The starting design was an 88-residue minibinder that sat against a DUF7668 domain-containing protein from Micromonospora, mainly through its first and fourth helices. All structures and binding outcomes described here were computed predictions, not measurements.

Target sequence: MTAADLPARFRPVIEQVVERIAAGDFAGLARDYSRSGQDLGLWAREHPATFIPMPPEAWHHVDAYFLADHGVWKVDVDLWSQEEGRSDMTLQVKVWEEADAIKLTIDDLHTL

Starting binder sequence: QFTEQDEIKLIDLMFKLRKKVRSQLQPIPVSTVLETIKEMDFTNEDVISAVENIGGDKVTLIELKDRFKAILREYMPRKYGHYSRASQ

Predicted structure:
Amino acid sequence: MTAADLPARFRPVIEQVVERIAAGDFAGLARDYSRSGQDLGLWAREHPATFIPMPPEAWHHVDAYFLADHGVWKVDVDLWSQEEGRSDMTLQVKVWEEADAIKLTIDDLHTL
Amino acid sequence: QFTEQDEIKLIDLMFKLRKKVRSQLQPIPVSTVLETIKEMDFTNEDVISAVENIGGDKVTLIELKDRFKAILREYMPRKYGHYSRASQ
């Protein structure tokens, strides 16, 4: 399972999360998508980069695989920055469909 | 052979190395990577070996990320790696 196999219907919600990261809305993302108690901005606030929304080429570098045991996609999305293009910061999410709705949780946001 | 503490130290290593450069594309001495590992008291043999096996005297953070992700995918596949068939 590769990024090329991730169904396209999951792309908009992931792009929205990255857009909110670029806007610095870590508290909102934690409320909406993260487990209680996690500081999503821990590594991002000190990272010397200006993150941007996903450029179209970002999808060529996304690593996605299906977790059959749980019926979800695990997706690793490298961030992109004004200064460097592709960043060493990676957003890790799970996405799935439930009752015709797209669901997302954020697992981690750090340099690996 | 790879613990959650090793994971945390590996993430912290990448963060520390990122602060030493202006860009993840800027090469840094392999000796600097090894010195940083030593300063952190980070003793994981797979990590040290991966750095020692770099075939030159300099490395970029992109190359290090690839090498370290391979280790994470091997030892922590549910979090970093492949779909569930590897979990058996």

The binder's Leu10, Ile11, Met14 and Leu72 gathered around the target's terminal Leu112, while its Ile11 and Phe15 lay against target Trp43. Around these hydrophobic contacts, binder Arg18, Lys19, Lys65, Lys69 and Arg73 formed salt bridges with target Glu84, Glu46, Asp78, Asp76 and Asp63, respectively. Each variant was made by replacing residues in the incumbent, the best binder so far, and was compared with it.

Phe15Tyr was predicted to be harmless, and the starting design remained the incumbent. The ring in helix 1 still rested on target Trp43, and its packing against target Glu46 became a hydrogen bond. The position seemed to accept an added hydroxyl without profiting from it.

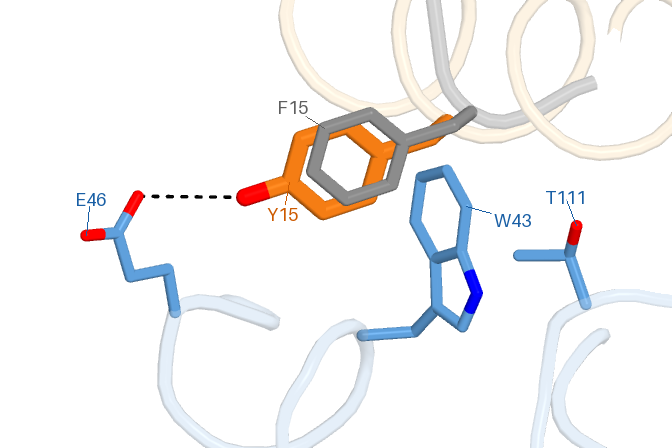
Phe15Tyr is shown with the old side chain in gray, the new one in orange, and target Trp43, Glu46 and Thr111 in blue. The close-ups each come from a single predicted structure, whose polar contacts are dashed; only those that persist from model to model count as bonds in the text.

Asp12Lys+Glu45Pro was predicted to be helpful and became the incumbent. In helix 1, Asp12 had only grazed target Trp43, whereas the longer lysine lay against it. Binder position 45, in helix 3, made no lasting target contact in either form. Better coverage of the tryptophan was a plausible cause, but neither replacement was tested alone.

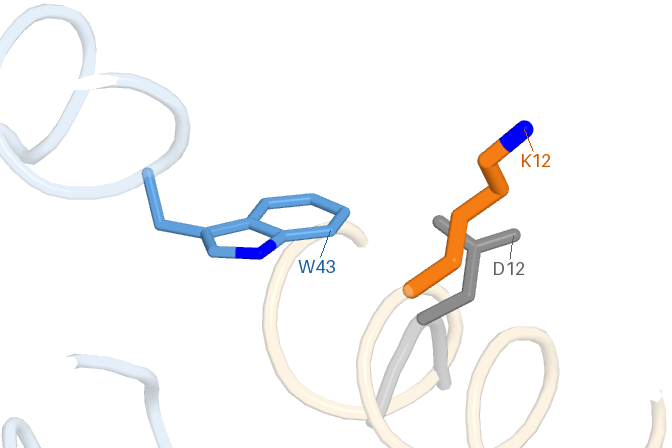
Asp12Lys is shown beside target Trp43.

Ile11Arg+Phe15Lys was predicted to be harmful and was dropped. The two original helix 1 residues had shared target Trp43, with Ile11 also reaching target His110 and Leu112. The variant could not be placed reliably on the target, perhaps because two charged side chains suited this largely hydrophobic patch poorly.

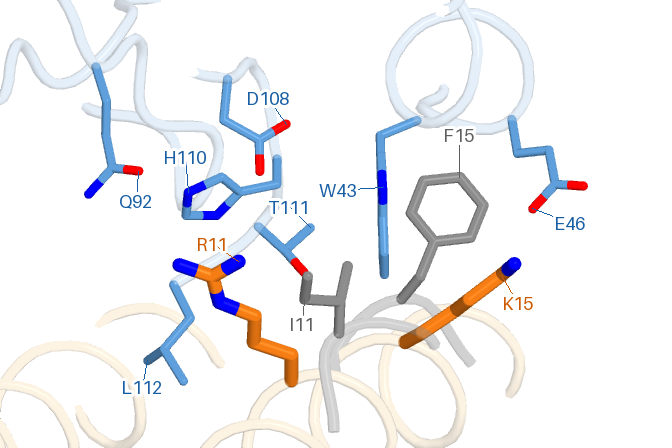
Ile11Arg+Phe15Lys is shown with target residues including Trp43, Glu46, His110 and Leu112.

For Ile11Val+Phe15Arg, the predicted effect was harmful, so the incumbent stayed. Again no dependable binding arrangement emerged. Valine kept position 11 hydrophobic but shortened it, and arginine removed the aromatic ring beside target Trp43. Either change could have disturbed the packing.

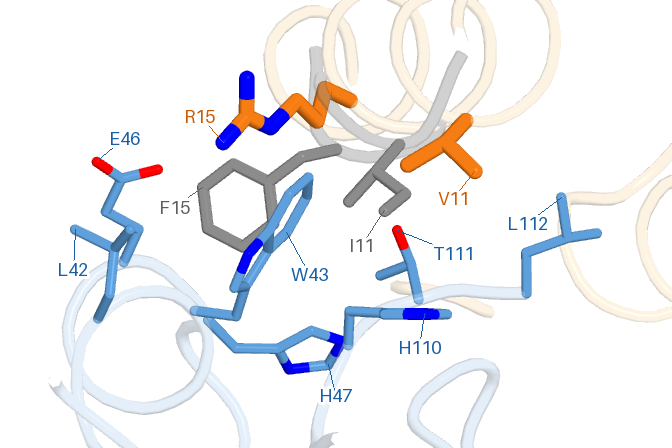
Ile11Val+Phe15Arg appears with target residues including Trp43, Glu46, His47 and Leu112.

Ile37Ala was predicted to be harmless but was not kept. Neither side chain at this helix 2 position engaged the target steadily, which probably explained why trimming it mattered little.

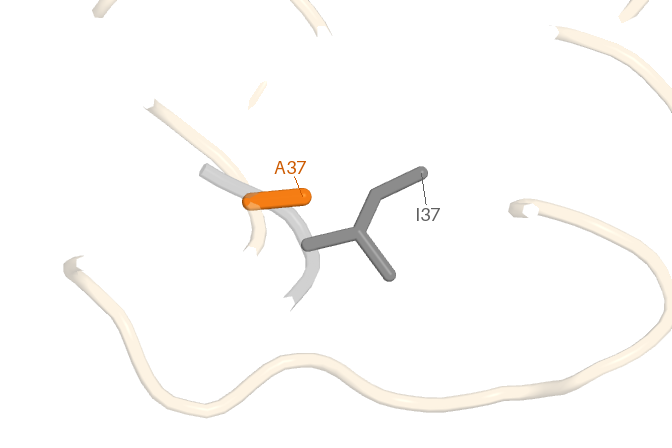
Ile37Ala is shown with no target residue close enough to draw.

The pair Met14Gly+Leu61Val was predicted to be harmful and was set aside. Met14 in helix 1 had pressed against target Leu112, while Leu61 in helix 4 only brushed target Asp88. The variant's placement was uncertain. Glycine removes a side chain and tends to destabilize helices, but the valine could also have contributed.

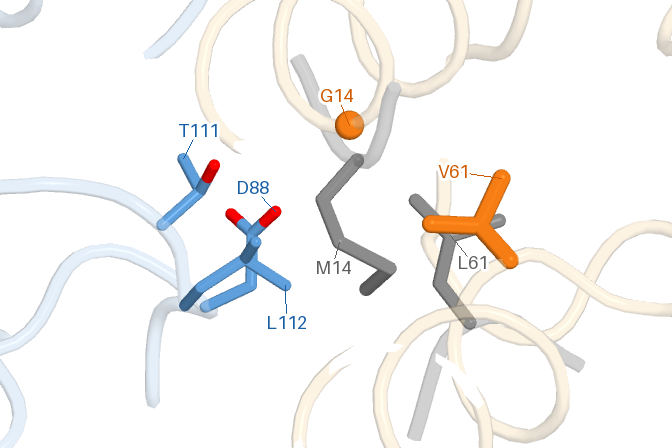
Met14Gly+Leu61Val is shown with target Asp88, Thr111 and Leu112.

Leu25Asn was harmless in the prediction and left the incumbent in place. This binder loop position had no persistent target contact before or after. Elsewhere, binder Ile11 lost its contact with target Leu112 at no evident cost.

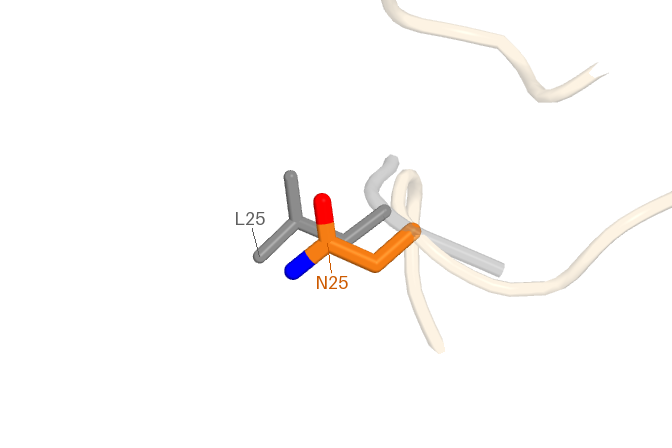
Leu25Asn appears without target residues, none being near enough to draw.

Ile11Ala+Gln24Lys was predicted to be very harmful and was discarded. Alanine removed most of the side chain that had met target Trp43, His110 and Leu112. Lysine replaced a loop glutamine that had hydrogen-bonded to the backbone of target Arg86 and leaned on target Asp88. No trustworthy complex was obtained. Every variant that altered binder Ile11 had fared badly, suggesting a need for its hydrophobic bulk, though each carried a second replacement.

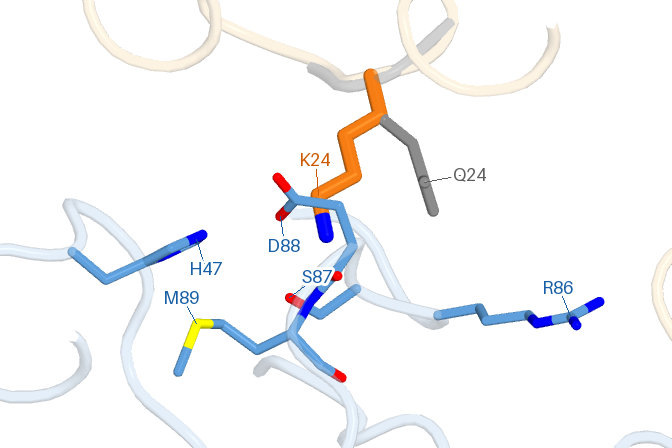
Gln24Lys is shown near target Arg86, Ser87 and Asp88, with the variant laid onto the earlier design's pose.

Gly81Leu was predicted to be helpful and was carried forward. The glycine, late in helix 4, had lightly touched target Tyr65, and the leucine had no steady target partner. The binder shifted, however: its Gln24 and Leu25 met target Glu84, and its Ile62 met target Arg86. Binder Glu7 no longer sat near the like-charged target Asp108, although binder Ile11 and Lys12 lost contact with target Trp43. The benefit appeared indirect, possibly arising from a firmer helix that seated differently.

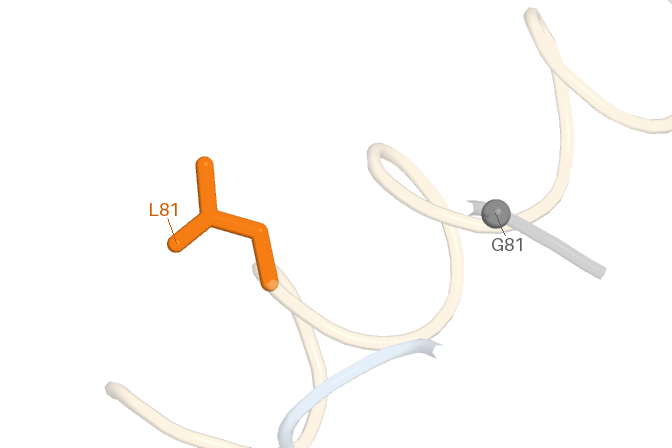
Gly81Leu is shown with the old binder laid onto the new pose and no target residue within drawing range.

Gln24Thr+Met76Lys was predicted to be very helpful and took over as the incumbent. In the binder's loop, threonine gave up hydrogen bonds to the backbone of target Arg86 and Asp88, made a backbone hydrogen bond with target Glu84, and nestled against Glu84 and Asp88. In helix 4, lysine kept methionine's contact with target Tyr65 and added a salt bridge to target Asp76. Its long hydrocarbon stem and charged tip seemed well matched to this aromatic and acidic pair. Binder Ile11 also regained target Trp43, and binder Arg18 paired with target Glu84. The gain could not be divided between the two replacements.

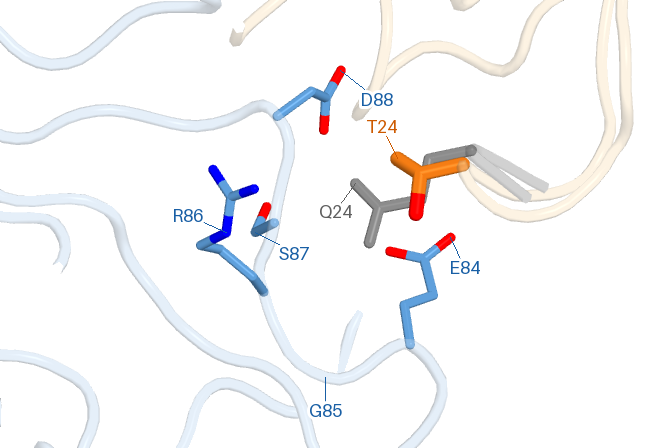
Gln24Thr is shown beside the target loop from Glu84 to Asp88.

Lys76Leu+Arg85Trp was predicted to be very harmful and was not adopted. Leucine still touched target Tyr65 but could not form the salt bridge to target Asp76. In the binder's tail, Arg85 had skimmed target His70, Val72 and Trp96, and tryptophan found no stable contact. Binder Ile11 also came off target Trp43. The lost charge pair probably contributed, though the bulky tryptophan may have too.

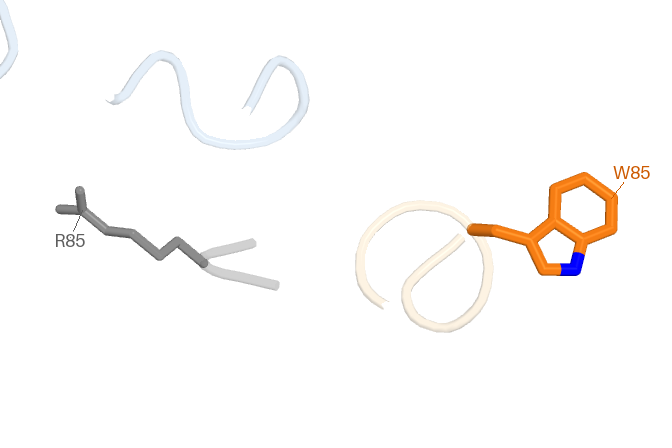
Arg85Trp is shown with the old binder laid onto the new pose and no target residue close enough to include.

With Lys76Tyr+Ser84Arg, the change was predicted to be harmful, and the incumbent held. Tyrosine likewise kept target Tyr65 and lost target Asp76. In the tail, Arg84 reached target Asp69, where serine had only brushed target His70. Binder Ile11 and Tyr83 lost their respective contacts with target Trp43 and Leu67. This again suggested, without isolating it, a role for the positive charge at binder position 76.

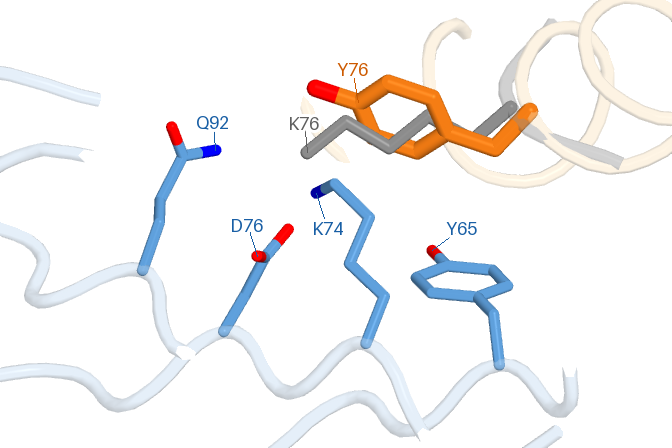
Lys76Tyr is shown with target Tyr65, Lys74, Asp76 and Gln92.

Arg73Trp+Arg85Leu was predicted to be harmful and went no further. In helix 4, tryptophan lay against target Asp63 and Tyr65 but forfeited arginine's salt bridge to Asp63. Leucine in the tail had no lasting target contact. Added packing may have been a poor trade for the charge pair, although the tail replacement could not be excluded as a cause.

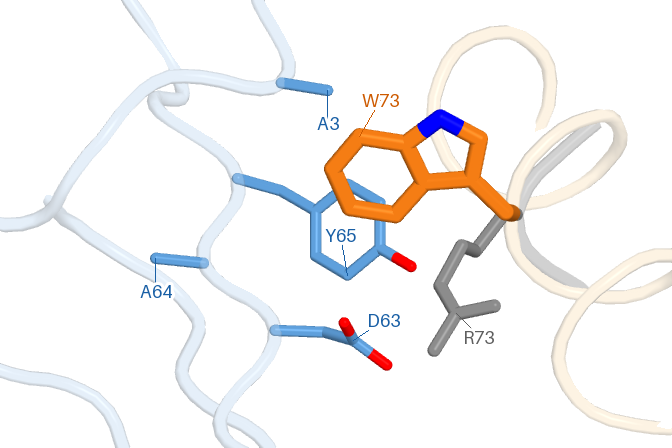
Arg73Trp appears with target Ala3, Asp63, Ala64 and Tyr65.

Arg85Ser was predicted to be harmless and was not retained. The arginine's glancing contacts gave way to a backbone hydrogen bond with target His70. Binder Arg85 thus seemed dispensable, which pointed toward binder positions 76 and 73 in the earlier pairs, though serine need not behave like tryptophan or leucine.

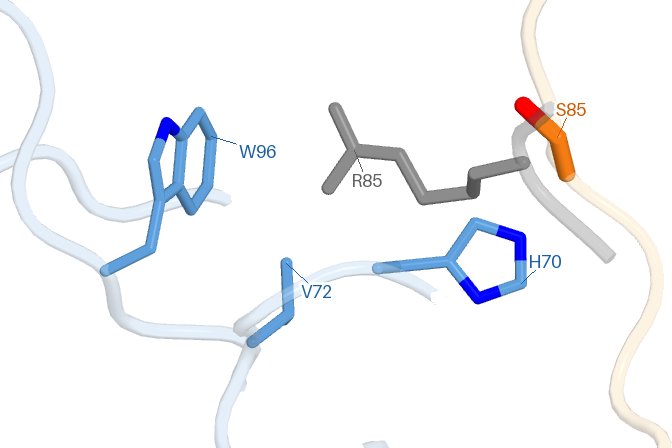
Arg85Ser is shown with target His70, Val72 and Trp96.

The replacement Arg18Lys was predicted to be harmless, leaving the incumbent unchanged. In helix 1, lysine preserved the contact with target His47 and the salt bridge to target Asp88, but not the one to target Glu84. Elsewhere, binder Lys19 lost its bridge to target Glu46, while binder Lys69 no longer crowded the like-charged target Arg86. These changes may have partly offset one another.

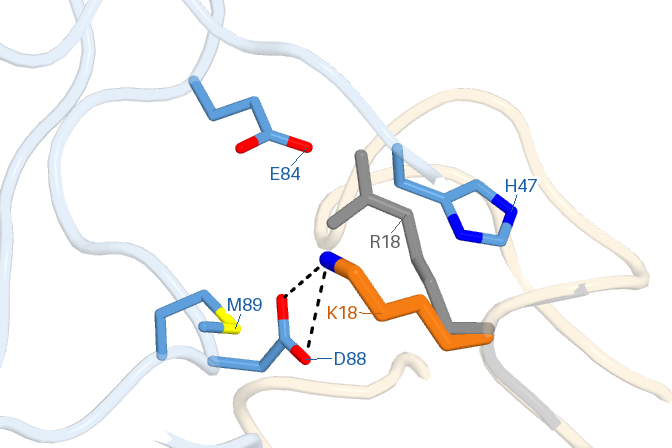
Arg18Lys is shown among target His47, Glu84, Asp88 and Met89.

Ala86Thr was predicted to be harmless and was not carried forward. The alanine in the binder's tail had no steady target partner, and threonine only grazed target His70, apparently too little to matter.

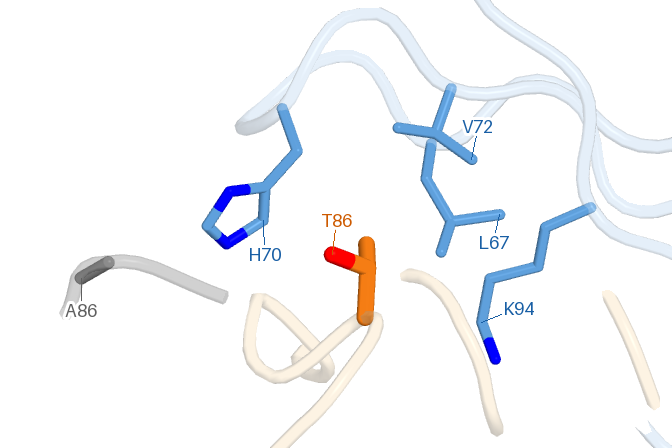
Ala86Thr is shown near target Leu67, His70, Val72 and Lys94, with the old binder laid onto the new pose.

Tyr80Ala was predicted to be harmful, so the tyrosine stayed. From helix 4, it had spanned Tyr65, Leu67 and Lys74 on the target's strands, whereas alanine scarcely reached Leu67. As a single replacement, this supported the value of a large side chain covering that surface.

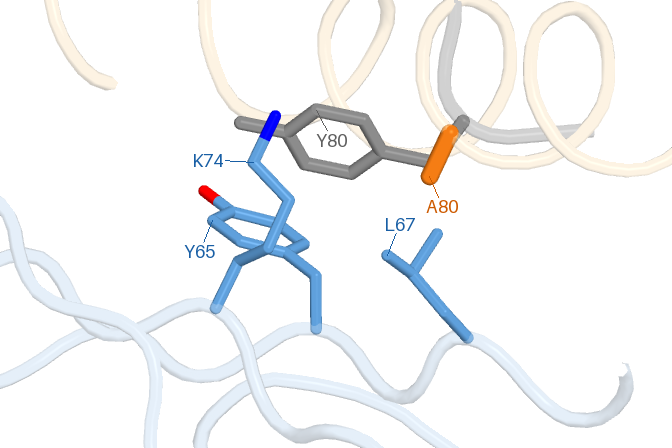
Tyr80Ala is shown with target Tyr65, Leu67 and Lys74.

The best design overall carried Asp12Lys+Gln24Thr+Glu45Pro+Met76Lys+Gly81Leu. Together these replacements were predicted to be very helpful relative to the start, and the interface was modelled with confidence.

Final binder sequence: QFTEQDEIKLIKLMFKLRKKVRSTLQPIPVSTVLETIKEMDFTNPDVISAVENIGGDKVTLIELKDRFKAILREYKPRKYLHYSRASQ

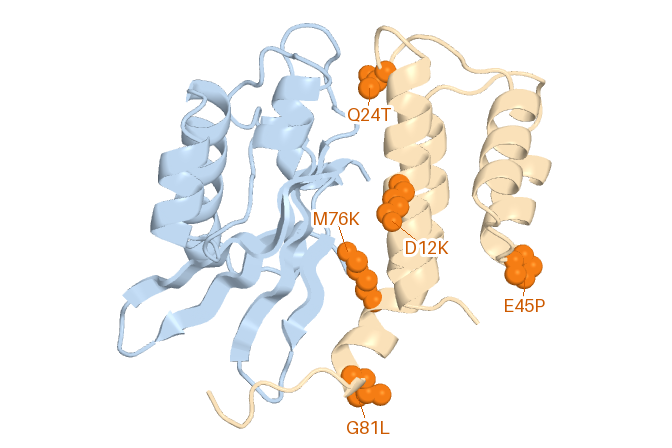
The whole final complex is shown with the target in pale blue, the binder in pale orange, and side chains that differ from the start as orange spheres.

The predictions favored a binder with hydrophobic side chains around target Leu112 and Trp43, supplied here by Leu10, Ile11, Met14, Phe15, Phe68 and Leu72, with tyrosine also acceptable at position 15. They favored positive residues facing the target's acids: arginine or lysine at binder position 18 toward target Asp88, and binder Lys65, Lys69, Arg73 and Lys76 toward the strands bearing target Asp78, Asp63 and Asp76. They also favored the broad ring of binder Tyr80 over target Tyr65 and Leu67, leucine over glycine at binder position 81, and binder Thr24 beside target Glu84, at least together with Lys76.

The changes to avoid in the binder were trimming Tyr80 and, on the evidence of paired replacements only, shrinking or charging the hydrophobic residues of helix 1 or exchanging the positive charges at positions 73 and 76 for uncharged bulk. Binder positions 25, 37 and 86 tolerated the replacements tried, as did position 85 with serine, but offered no predicted gain.